# Fitting a helical minibinder to a SAF domain

How does a small helical protein hold on to a surface that is partly oily and partly polar? The target here, a SAF domain-containing protein from Actinomadura, offers strands and loops where valines, leucines and prolines lie among charged side chains and backbone groups. A binder has to cover the hydrocarbon without stranding those polar groups away from water.

The target sequence: MVAVLTNVYLFRSAGSRVPVLRMSRDVPVGHEIVQADVGVVRVAADSAVETVSGRQLREVVGQRAAVGLRRGTLLAASQLSTQSSPQPGQALVTVPLKAGSLPPGLAPGWRVRVVFIAGSQDQAAAGPPQGRASTTALRDVAGVIDDVAEPDAEGTVTASLLVADSESSTVARQAAAGLVVLVVTERQG

The starting binder, with 66 residues in three helices: SLEMYMDMFDELFAKLLNYVEEKKKKRARRLYKRFRRKIRNSGAKTFEQYLDLFSEFMREFYKIIS

Here is the predicted structure of the unmutated complex.
């Protein structure tokens, strides 16, 4: 009698919470998740909420944030990537660079600013800059490195960047015309 | 028009200098002066030739801000 009731009580009291991962720090999009960025918390089981099991901590460490991760939020598998993917409001833009114009050691997950050399649509179509249109009007654009290809035979390196979707057309046009340089603002970690 | 290209690079360098720590700005300016002299002495005539020379400057510039 007592042993049966004790087992039923323990089963009911133990069965309502599961260990899941929660962010202990902000992790910007494209940045590697390290052990200090996540903690394990126990929450009520809820099939409507996407979570990552606390048992998967080691599997999550070393993966990248597919979106910006905010401190205090529960981690979901859809927020992780082994390769960067554009999220809503982002676009992936290819930037050809001469090897000399490439920041040394540039790697996926690094934050950069796209700085425009002579940046108007009219100048890009015309070749050499003839007017003063828009160079000072084009603000630097924040981006995250997705990939850095090997140099081609001409010494051109193609980098893929995640940028805000609203900036993507400007970055793509200026990059295709060879009118951008990159400045690293934050290395991975 | 060498002077038009130099004005363009001067404006670009002014933007780039905002990413240089104050204590290193003198070194960055000295590097840029060498680049300006190199362009003037190079005989370059096309925008692509100027960009090739500018890429040499950028290699050294990245060492300053690294």
């Amino acid at each position: 009698m007592v042993a049966v009731l004790t087992n039923v009580y323990l089963f009911r009291s133990a069965g309502s919470r599961v260990p899941v991962l929660r962010m202990s720090r902000d992790v910007p999009v494209g940045h590697e998740i390290v052990q200090a960025d996540v903690g394990v918390v126990r929450v009520a089981a809820d099939s409507a909420v996407e979570t990552v099991s606390g048992r998967q901590l080691r599997e999550v460490v070393g993966q990248r944030a597919a979106v910006g991760l905010r401190r205090g939020t529960l981690l979901a598998a859809s927020q992780l990537s082994t390769q960067s993917s554009p999220q809503p409001g982002q676009a992936l833009v290819t930037v050809p660079l001469k090897a000399g114009s490439l920041p040394p050691g540039l790697a996926p997950g690094w934050r950069v600013r796209v700085v425009f050399i002579a940046g108007s649509q009219d100048q890009a179509a015309a070749g050499p800059p003839q007017g003063r249109a828009s160079t000072t009007a084009l603000r630097d654009v924040a981006g995250v490195i997705d990939d850095v290809a090997e140099p081609d035979a001409e010494g051109t390196v193609t980098a893929s960047l995640l940028v805000a979707d609203s900036e993507s057309s400007t970055v793509a046009r200026q990059a295709a015309a060879g009118l951008v340089v990159l400045v690293v603002t934050e290395r991975q970690g | 028009s060498l002077e038009m290209y130099m004005d363009m690079f001067d404006e670009l360098f002014a933007k780039l200098l905002n990413y240089v720590e104050e204590k290193k700005k003198k070194r960055a300016r000295r590097l840029y002066k060498r680049f300006r002299r190199k362009i003037r002495n190079s005989g370059a005539k096309t925008f692509e030739q100027y960009l090739d020379l500018f890429s040499e400057f950028m290699r050294e510039f990245y060492k300053i801000i690294s």

All structures and binding outcomes here are computed, and none has been measured. Each mutant is built on and compared with the best design so far, called the reference. Edits are always to the binder.

## Y19->G and S66->E

How do Y19->G and S66->E affect the predicted favourability of binding? It falls sharply. In helix 1, Y19 lies against target R113, V115, D140, V183 and T185 and hydrogen-bonds to D140, while the terminal S66 only grazes target R187. The mutant cannot be docked reliably. Losing the tyrosine is the likelier cause, though the edits are not separated.

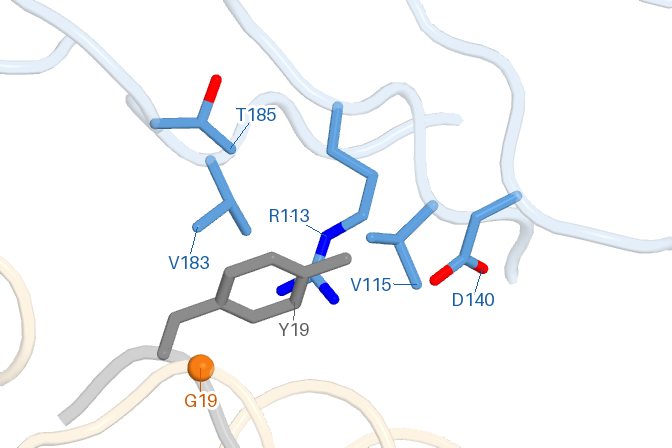
Y19->G beside target R113, V115, D140, V183 and T185, with the old side chain gray, the new one orange and target residues blue. The close-ups each come from a single predicted structure, whose polar contacts are dashed; the text counts only contacts that most of the models share.

## F54->A

Does F54->A leave the binder better or worse at binding? Far worse in the prediction, with no dependable placement. F54, in helix 3, only brushes target V181, which hardly explains the drop. Its ring may help hold the binder's helices in shape.

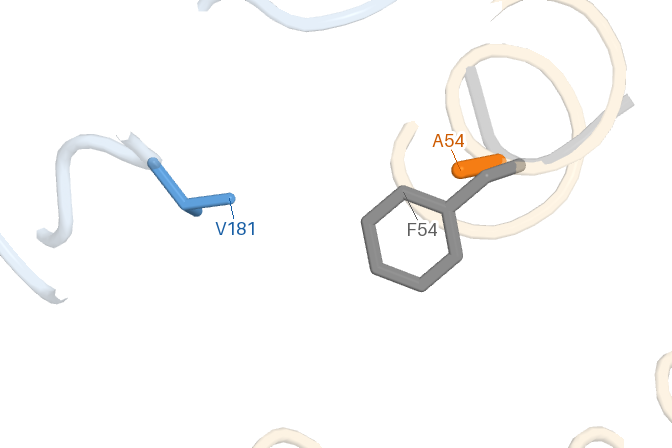
F54->A beside target V181.

## L2->K and F47->L

Is the L2->K, F47->L mutant predicted to be a stronger or weaker binder? Stronger, and it becomes the reference. Position 2 in helix 1 has no lasting target contact either way. In helix 3, F47 rests on target L179, which the smaller leucine only skims. These contacts don't explain the gain, and neither edit can be credited alone.

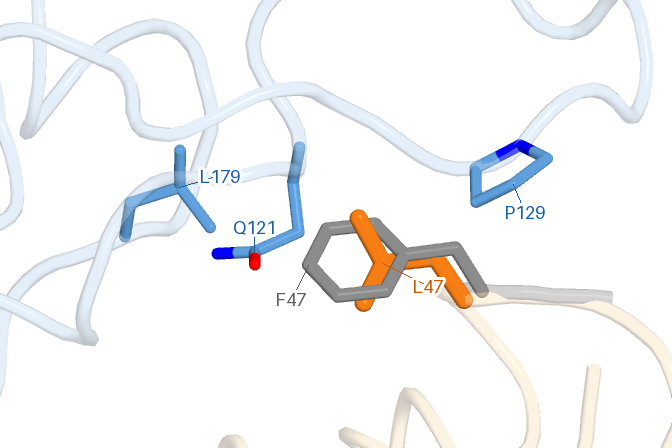
F47->L near target Q121, P129 and L179.

## Y62->S

What does Y62->S do to the modelled favourability of binding? It drops steeply, and the binder's position becomes uncertain. Y62, in helix 3, nestles against the target loop from S101 to P104 and hydrogen-bonds to the backbone of target S101 and L182. Serine keeps a hydroxyl, but probably lacks both the reach to deliver it and the surface to cover the prolines.

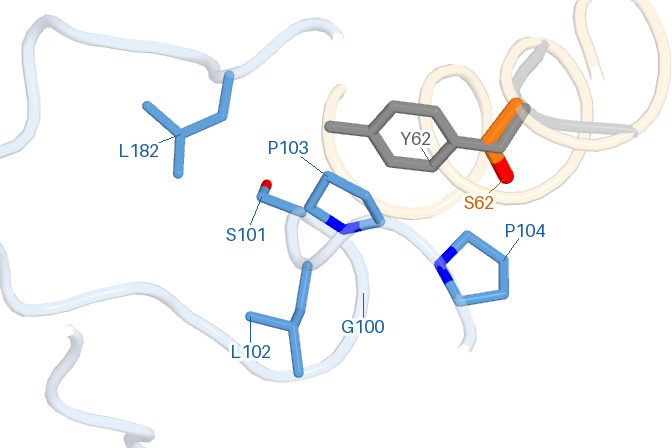
Y62->S laid onto the earlier pose, with target G100 to P104 and L182.

## R59->K

Is binding expected to be better or worse with R59->K? Neither; it looks about equal, so the reference stays. Both long, positive side chains sit against target G100 from helix 3, suggesting that arginine's particular head group is dispensable.

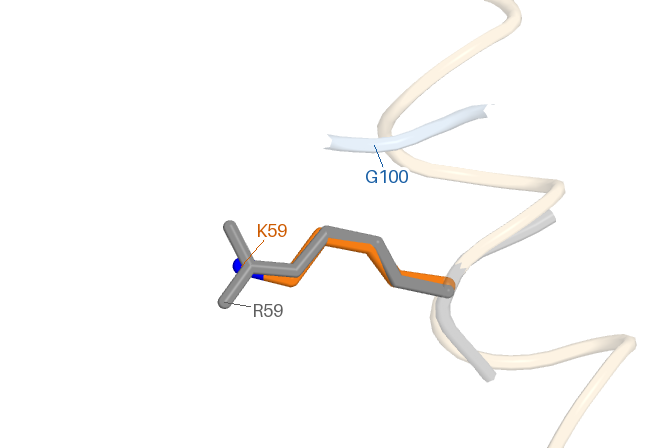
R59->K beside target G100.

## K15->A

Does K15->A make a stronger or weaker predicted binder? Much weaker, with no settled binding mode. From helix 1, K15 lies across target V115 and hydrogen-bonds to the backbone of F116. Lysine seems to suit this spot because it has a hydrocarbon stem and a polar tip, and alanine has neither.

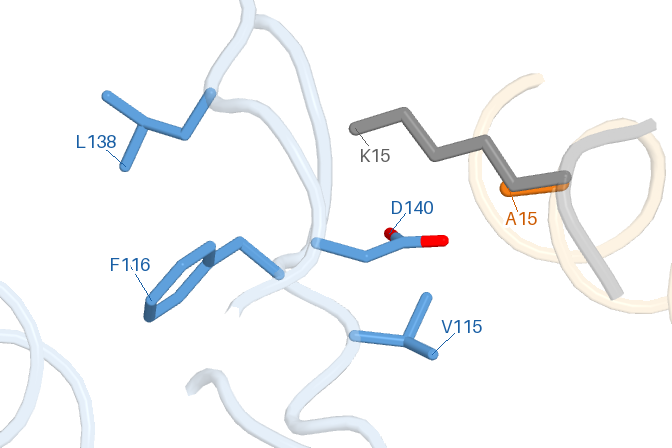
K15->A near target V115, F116, L138 and D140.

## I65->Q

How does computed binding favourability respond to I65->Q? It goes up, making this the new reference. I65, at the end of helix 3, only brushes target V183, whereas glutamine hydrogen-bonds to the backbone of V184. That bond plausibly accounts for the gain, even as binder Y19 loses contact with target V115.

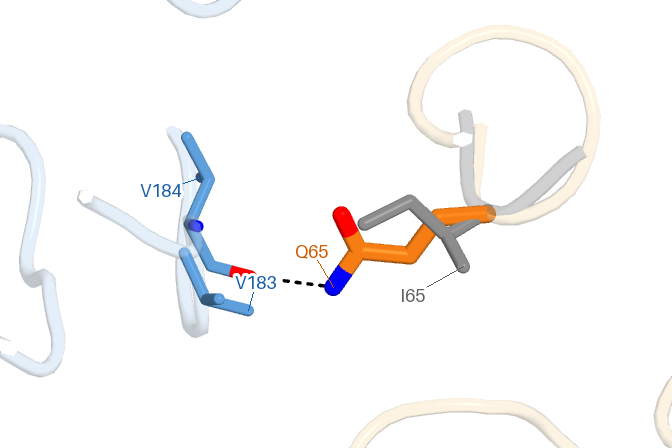
I65->Q beside target V183 and V184.

## Y19->G and M58->S

Do Y19->G and M58->S leave predicted binding better or worse? Far worse, and no convincing complex emerges. Glycine gives up Y19's broad contact and its hydrogen bond to target D140, while serine removes the helix 3 methionine covering target V181. Either loss could be responsible.

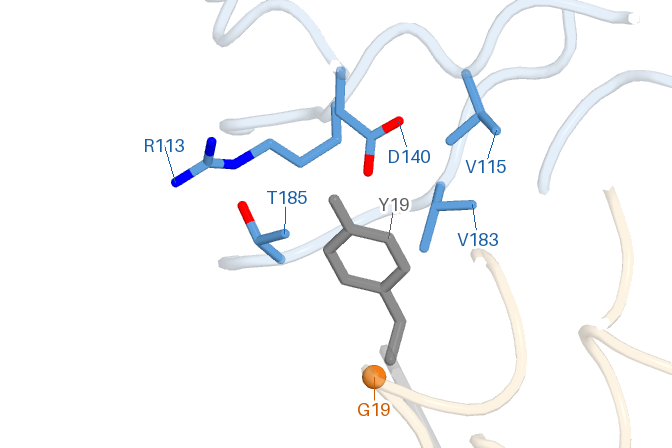
Y19->G laid onto the earlier pose, with target R113, V115, D140, V183 and T185.

## K33->E

Is the K33->E mutant modelled as stronger or weaker? Neither; it is about on par, and the edit is not kept. This helix 2 position makes no steady contact with the target, which probably explains why reversing its charge matters so little.

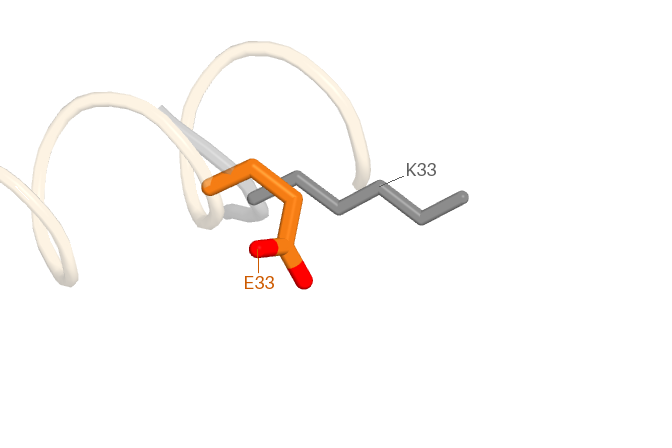
K33->E, with no target residue close enough to draw.

## E11->Q and L16->R

What happens to the expected favourability of binding with E11->Q and L16->R? It plunges, leaving no trustworthy placement. Both are in helix 1, where E11 grazes target A118 and L16 leans on target V115. Putting a bulky charge against valine is the more plausible culprit, but this pair cannot establish that.

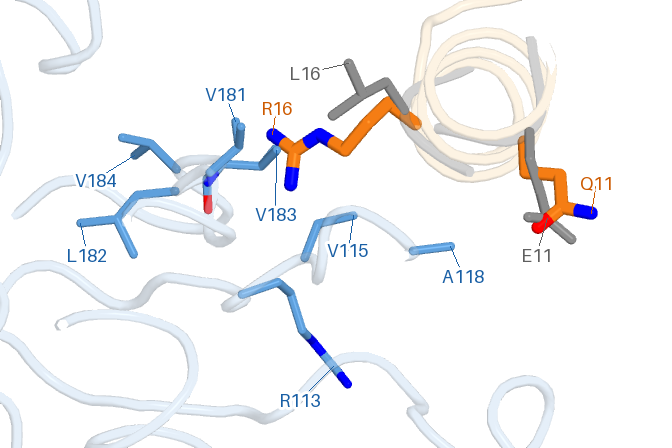
L16->R and E11->Q laid onto the earlier pose, near target R113, V115, A118 and V181 to V184.

## Y32->K

Is modelled binding better or worse after Y32->K? Better, and this mutant takes over as the reference. Neither residue at this helix 2 position steadily touches the target, but the interface shifts elsewhere. Binder L51 now meets target I117 and L179, and binder F54 joins it on I117. Meanwhile, binder M8 leaves I117 and Q65 loses its hydrogen bond. The benefit seems indirect, perhaps a resettling that brings helix 3 closer to this oily patch.

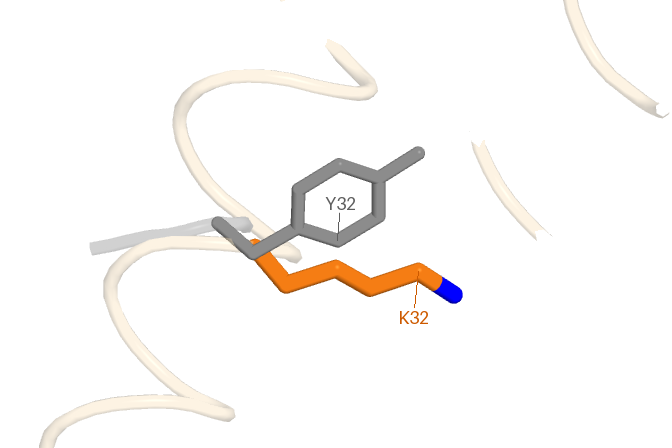
Y32->K, with no target residue near enough to show.

## M58->F and R59->I

Do M58->F and R59->I give a stronger or weaker predicted binder? Far weaker, with no reliable docking. M58 covers target V181, while R59 now only skims G100. A rigid ring may not fit where flexible methionine does, though the branched isoleucine could also disturb the helix.

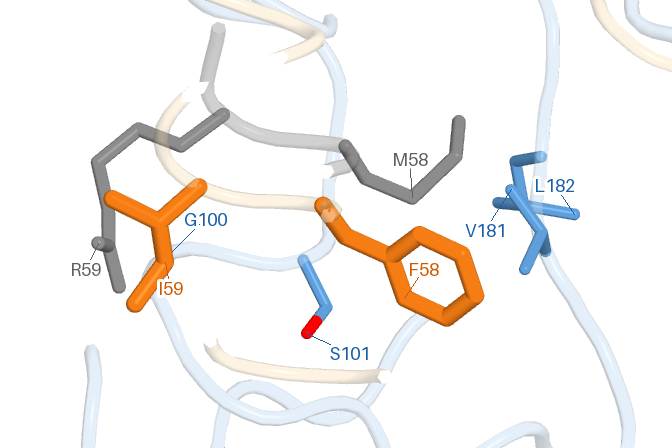
M58->F and R59->I near target G100, S101, V181 and L182.

## L51->Q

How is the computed favourability of binding affected by L51->Q? It goes down. Leucine bridges target I117 and L179 from helix 3, whereas glutamine only brushes K98, A177 and G178. Binder M8 returns to I117 and M58 gains contact with target S101, but these apparently cannot make up for a polar amide replacing hydrocarbon.

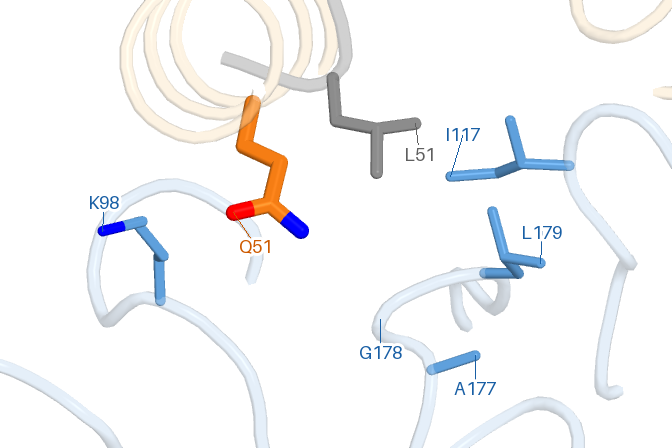
L51->Q among target K98, I117, A177, G178 and L179.

## R59->Y

Does R59->Y make expected binding better or worse? Neither, and the reference stands. Tyrosine grazes target G100 just as arginine does, and binder M8 picks up a contact with target G119. Position 59 evidently needs no positive charge.

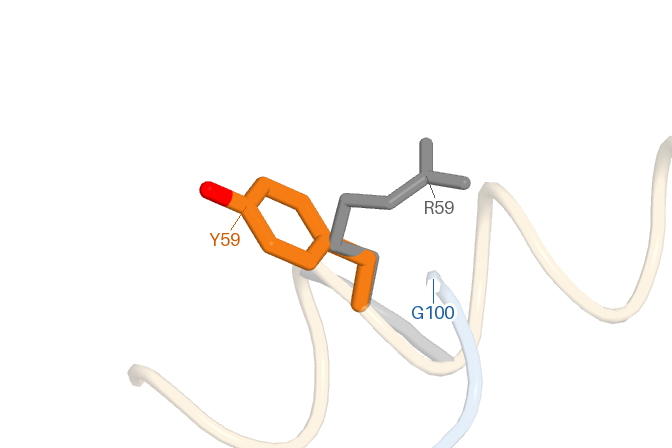
R59->Y beside target G100.

## Y62->I

Is the Y62->I mutant predicted to bind more strongly or more weakly? Much more weakly, with no clear placement. In this reference, Y62 covers target L102, P103 and P104 and hydrogen-bonds to the L182 backbone. Isoleucine is oily, but has neither a flat ring nor a hydroxyl. Taken with serine, this suggests that a short hydroxyl or plain hydrocarbon is not enough.

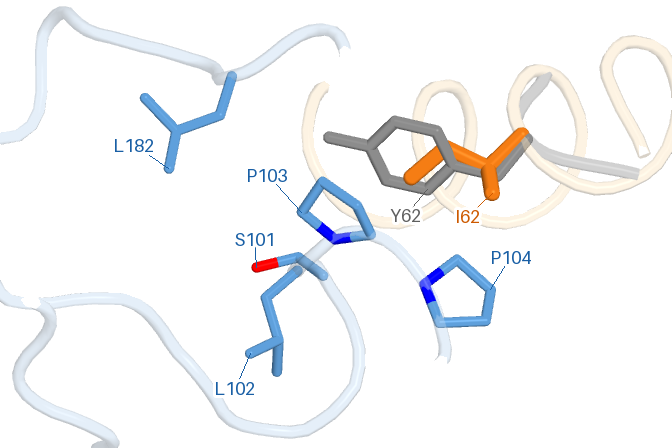
Y62->I laid onto the earlier pose, with target S101 to P104 and L182.

## E11->Q and K15->L

Where do E11->Q and K15->L take the modelled favourability of binding? Far down, and the docking becomes unreliable. E11 only skirts target A118 and S120. Leucine might cover target V115 as K15 does, but its side chain cannot hydrogen-bond to the F116 backbone. That fits the alanine result, although E11->Q may contribute, having never been tested alone.

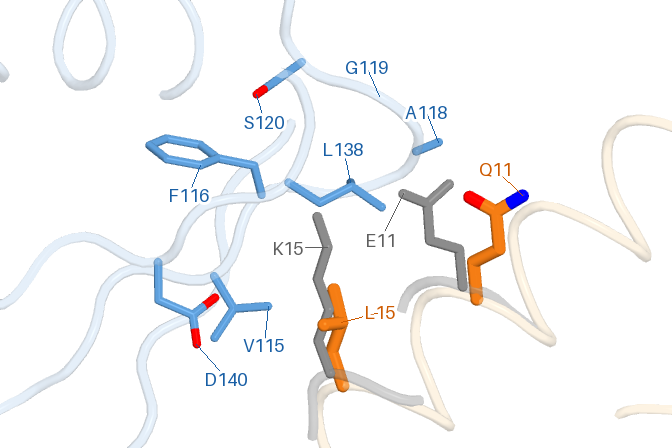
K15->L and E11->Q near target V115, F116, A118, S120 and D140.

## M4->W and R59->S

Is predicted binding better or worse with M4->W and R59->S? About equal, so neither edit is kept. In helix 1, M4 brushes target S120 and Q123, while tryptophan finds no lasting contact. S59 settles against target G100 with a backbone-to-backbone hydrogen bond. The changes may both be minor, or may cancel.

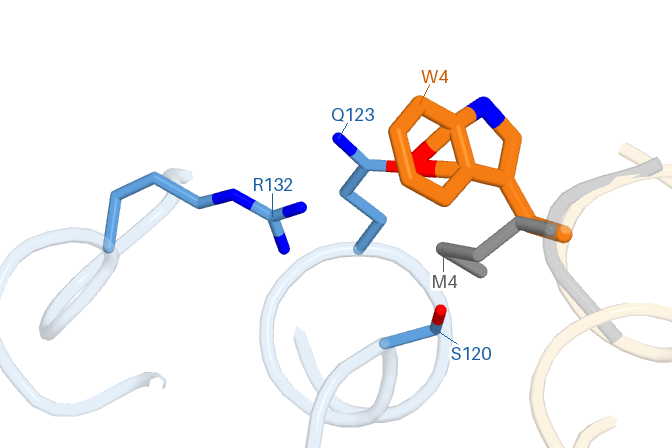
M4->W near target S120, Q123 and R132.

## The final design

The best design is the reference established by Y32->K, which also carries L2->K, F47->L and I65->Q. It is predicted to bind far better than the start, with a confidently modelled interface.

Its sequence: SKEMYMDMFDELFAKLLNYVEEKKKKRARRLKKRFRRKIRNSGAKTLEQYLDLFSEFMREFYKIQS

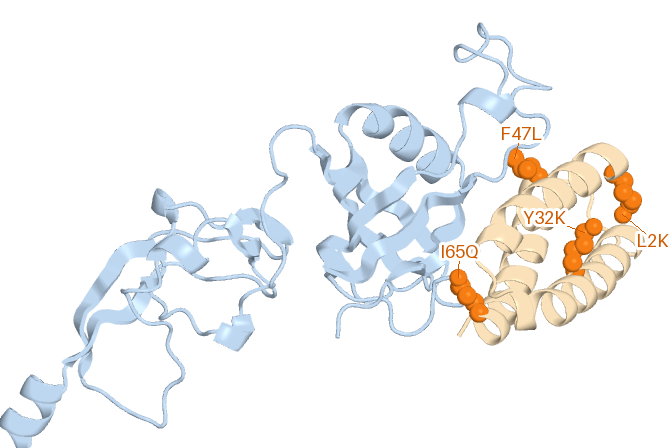
The final complex, with the target pale blue, the binder pale orange and side chains that differ from the start as orange spheres.

## What this target wants

The predictions favor hydrocarbon over the target's oily strands, supplied by helices 1 and 3. Binder L12, L51 and F54 gather around target I117, with L51 also reaching L179. Binder L16 covers target V115, and M58 covers V181.

Around these, they favor long side chains that combine nonpolar surface with a polar tip. Binder K15 reaches the target's F116 backbone, Y62 covers the proline loop and reaches the L182 backbone, and Y19 bonds to D140. Binder D52 forms a salt bridge with target K98, though it is never varied.

Single edits argue against shortening K15 or F54, making L51 polar, or trading Y62 for serine or isoleucine. Paired edits suggest, less firmly, keeping L16, Y19 and M58. Position 33 accepts a charge reversal and position 59 takes lysine or tyrosine, while lysine at 32 shows that a residue away from the target can still improve the predicted fit.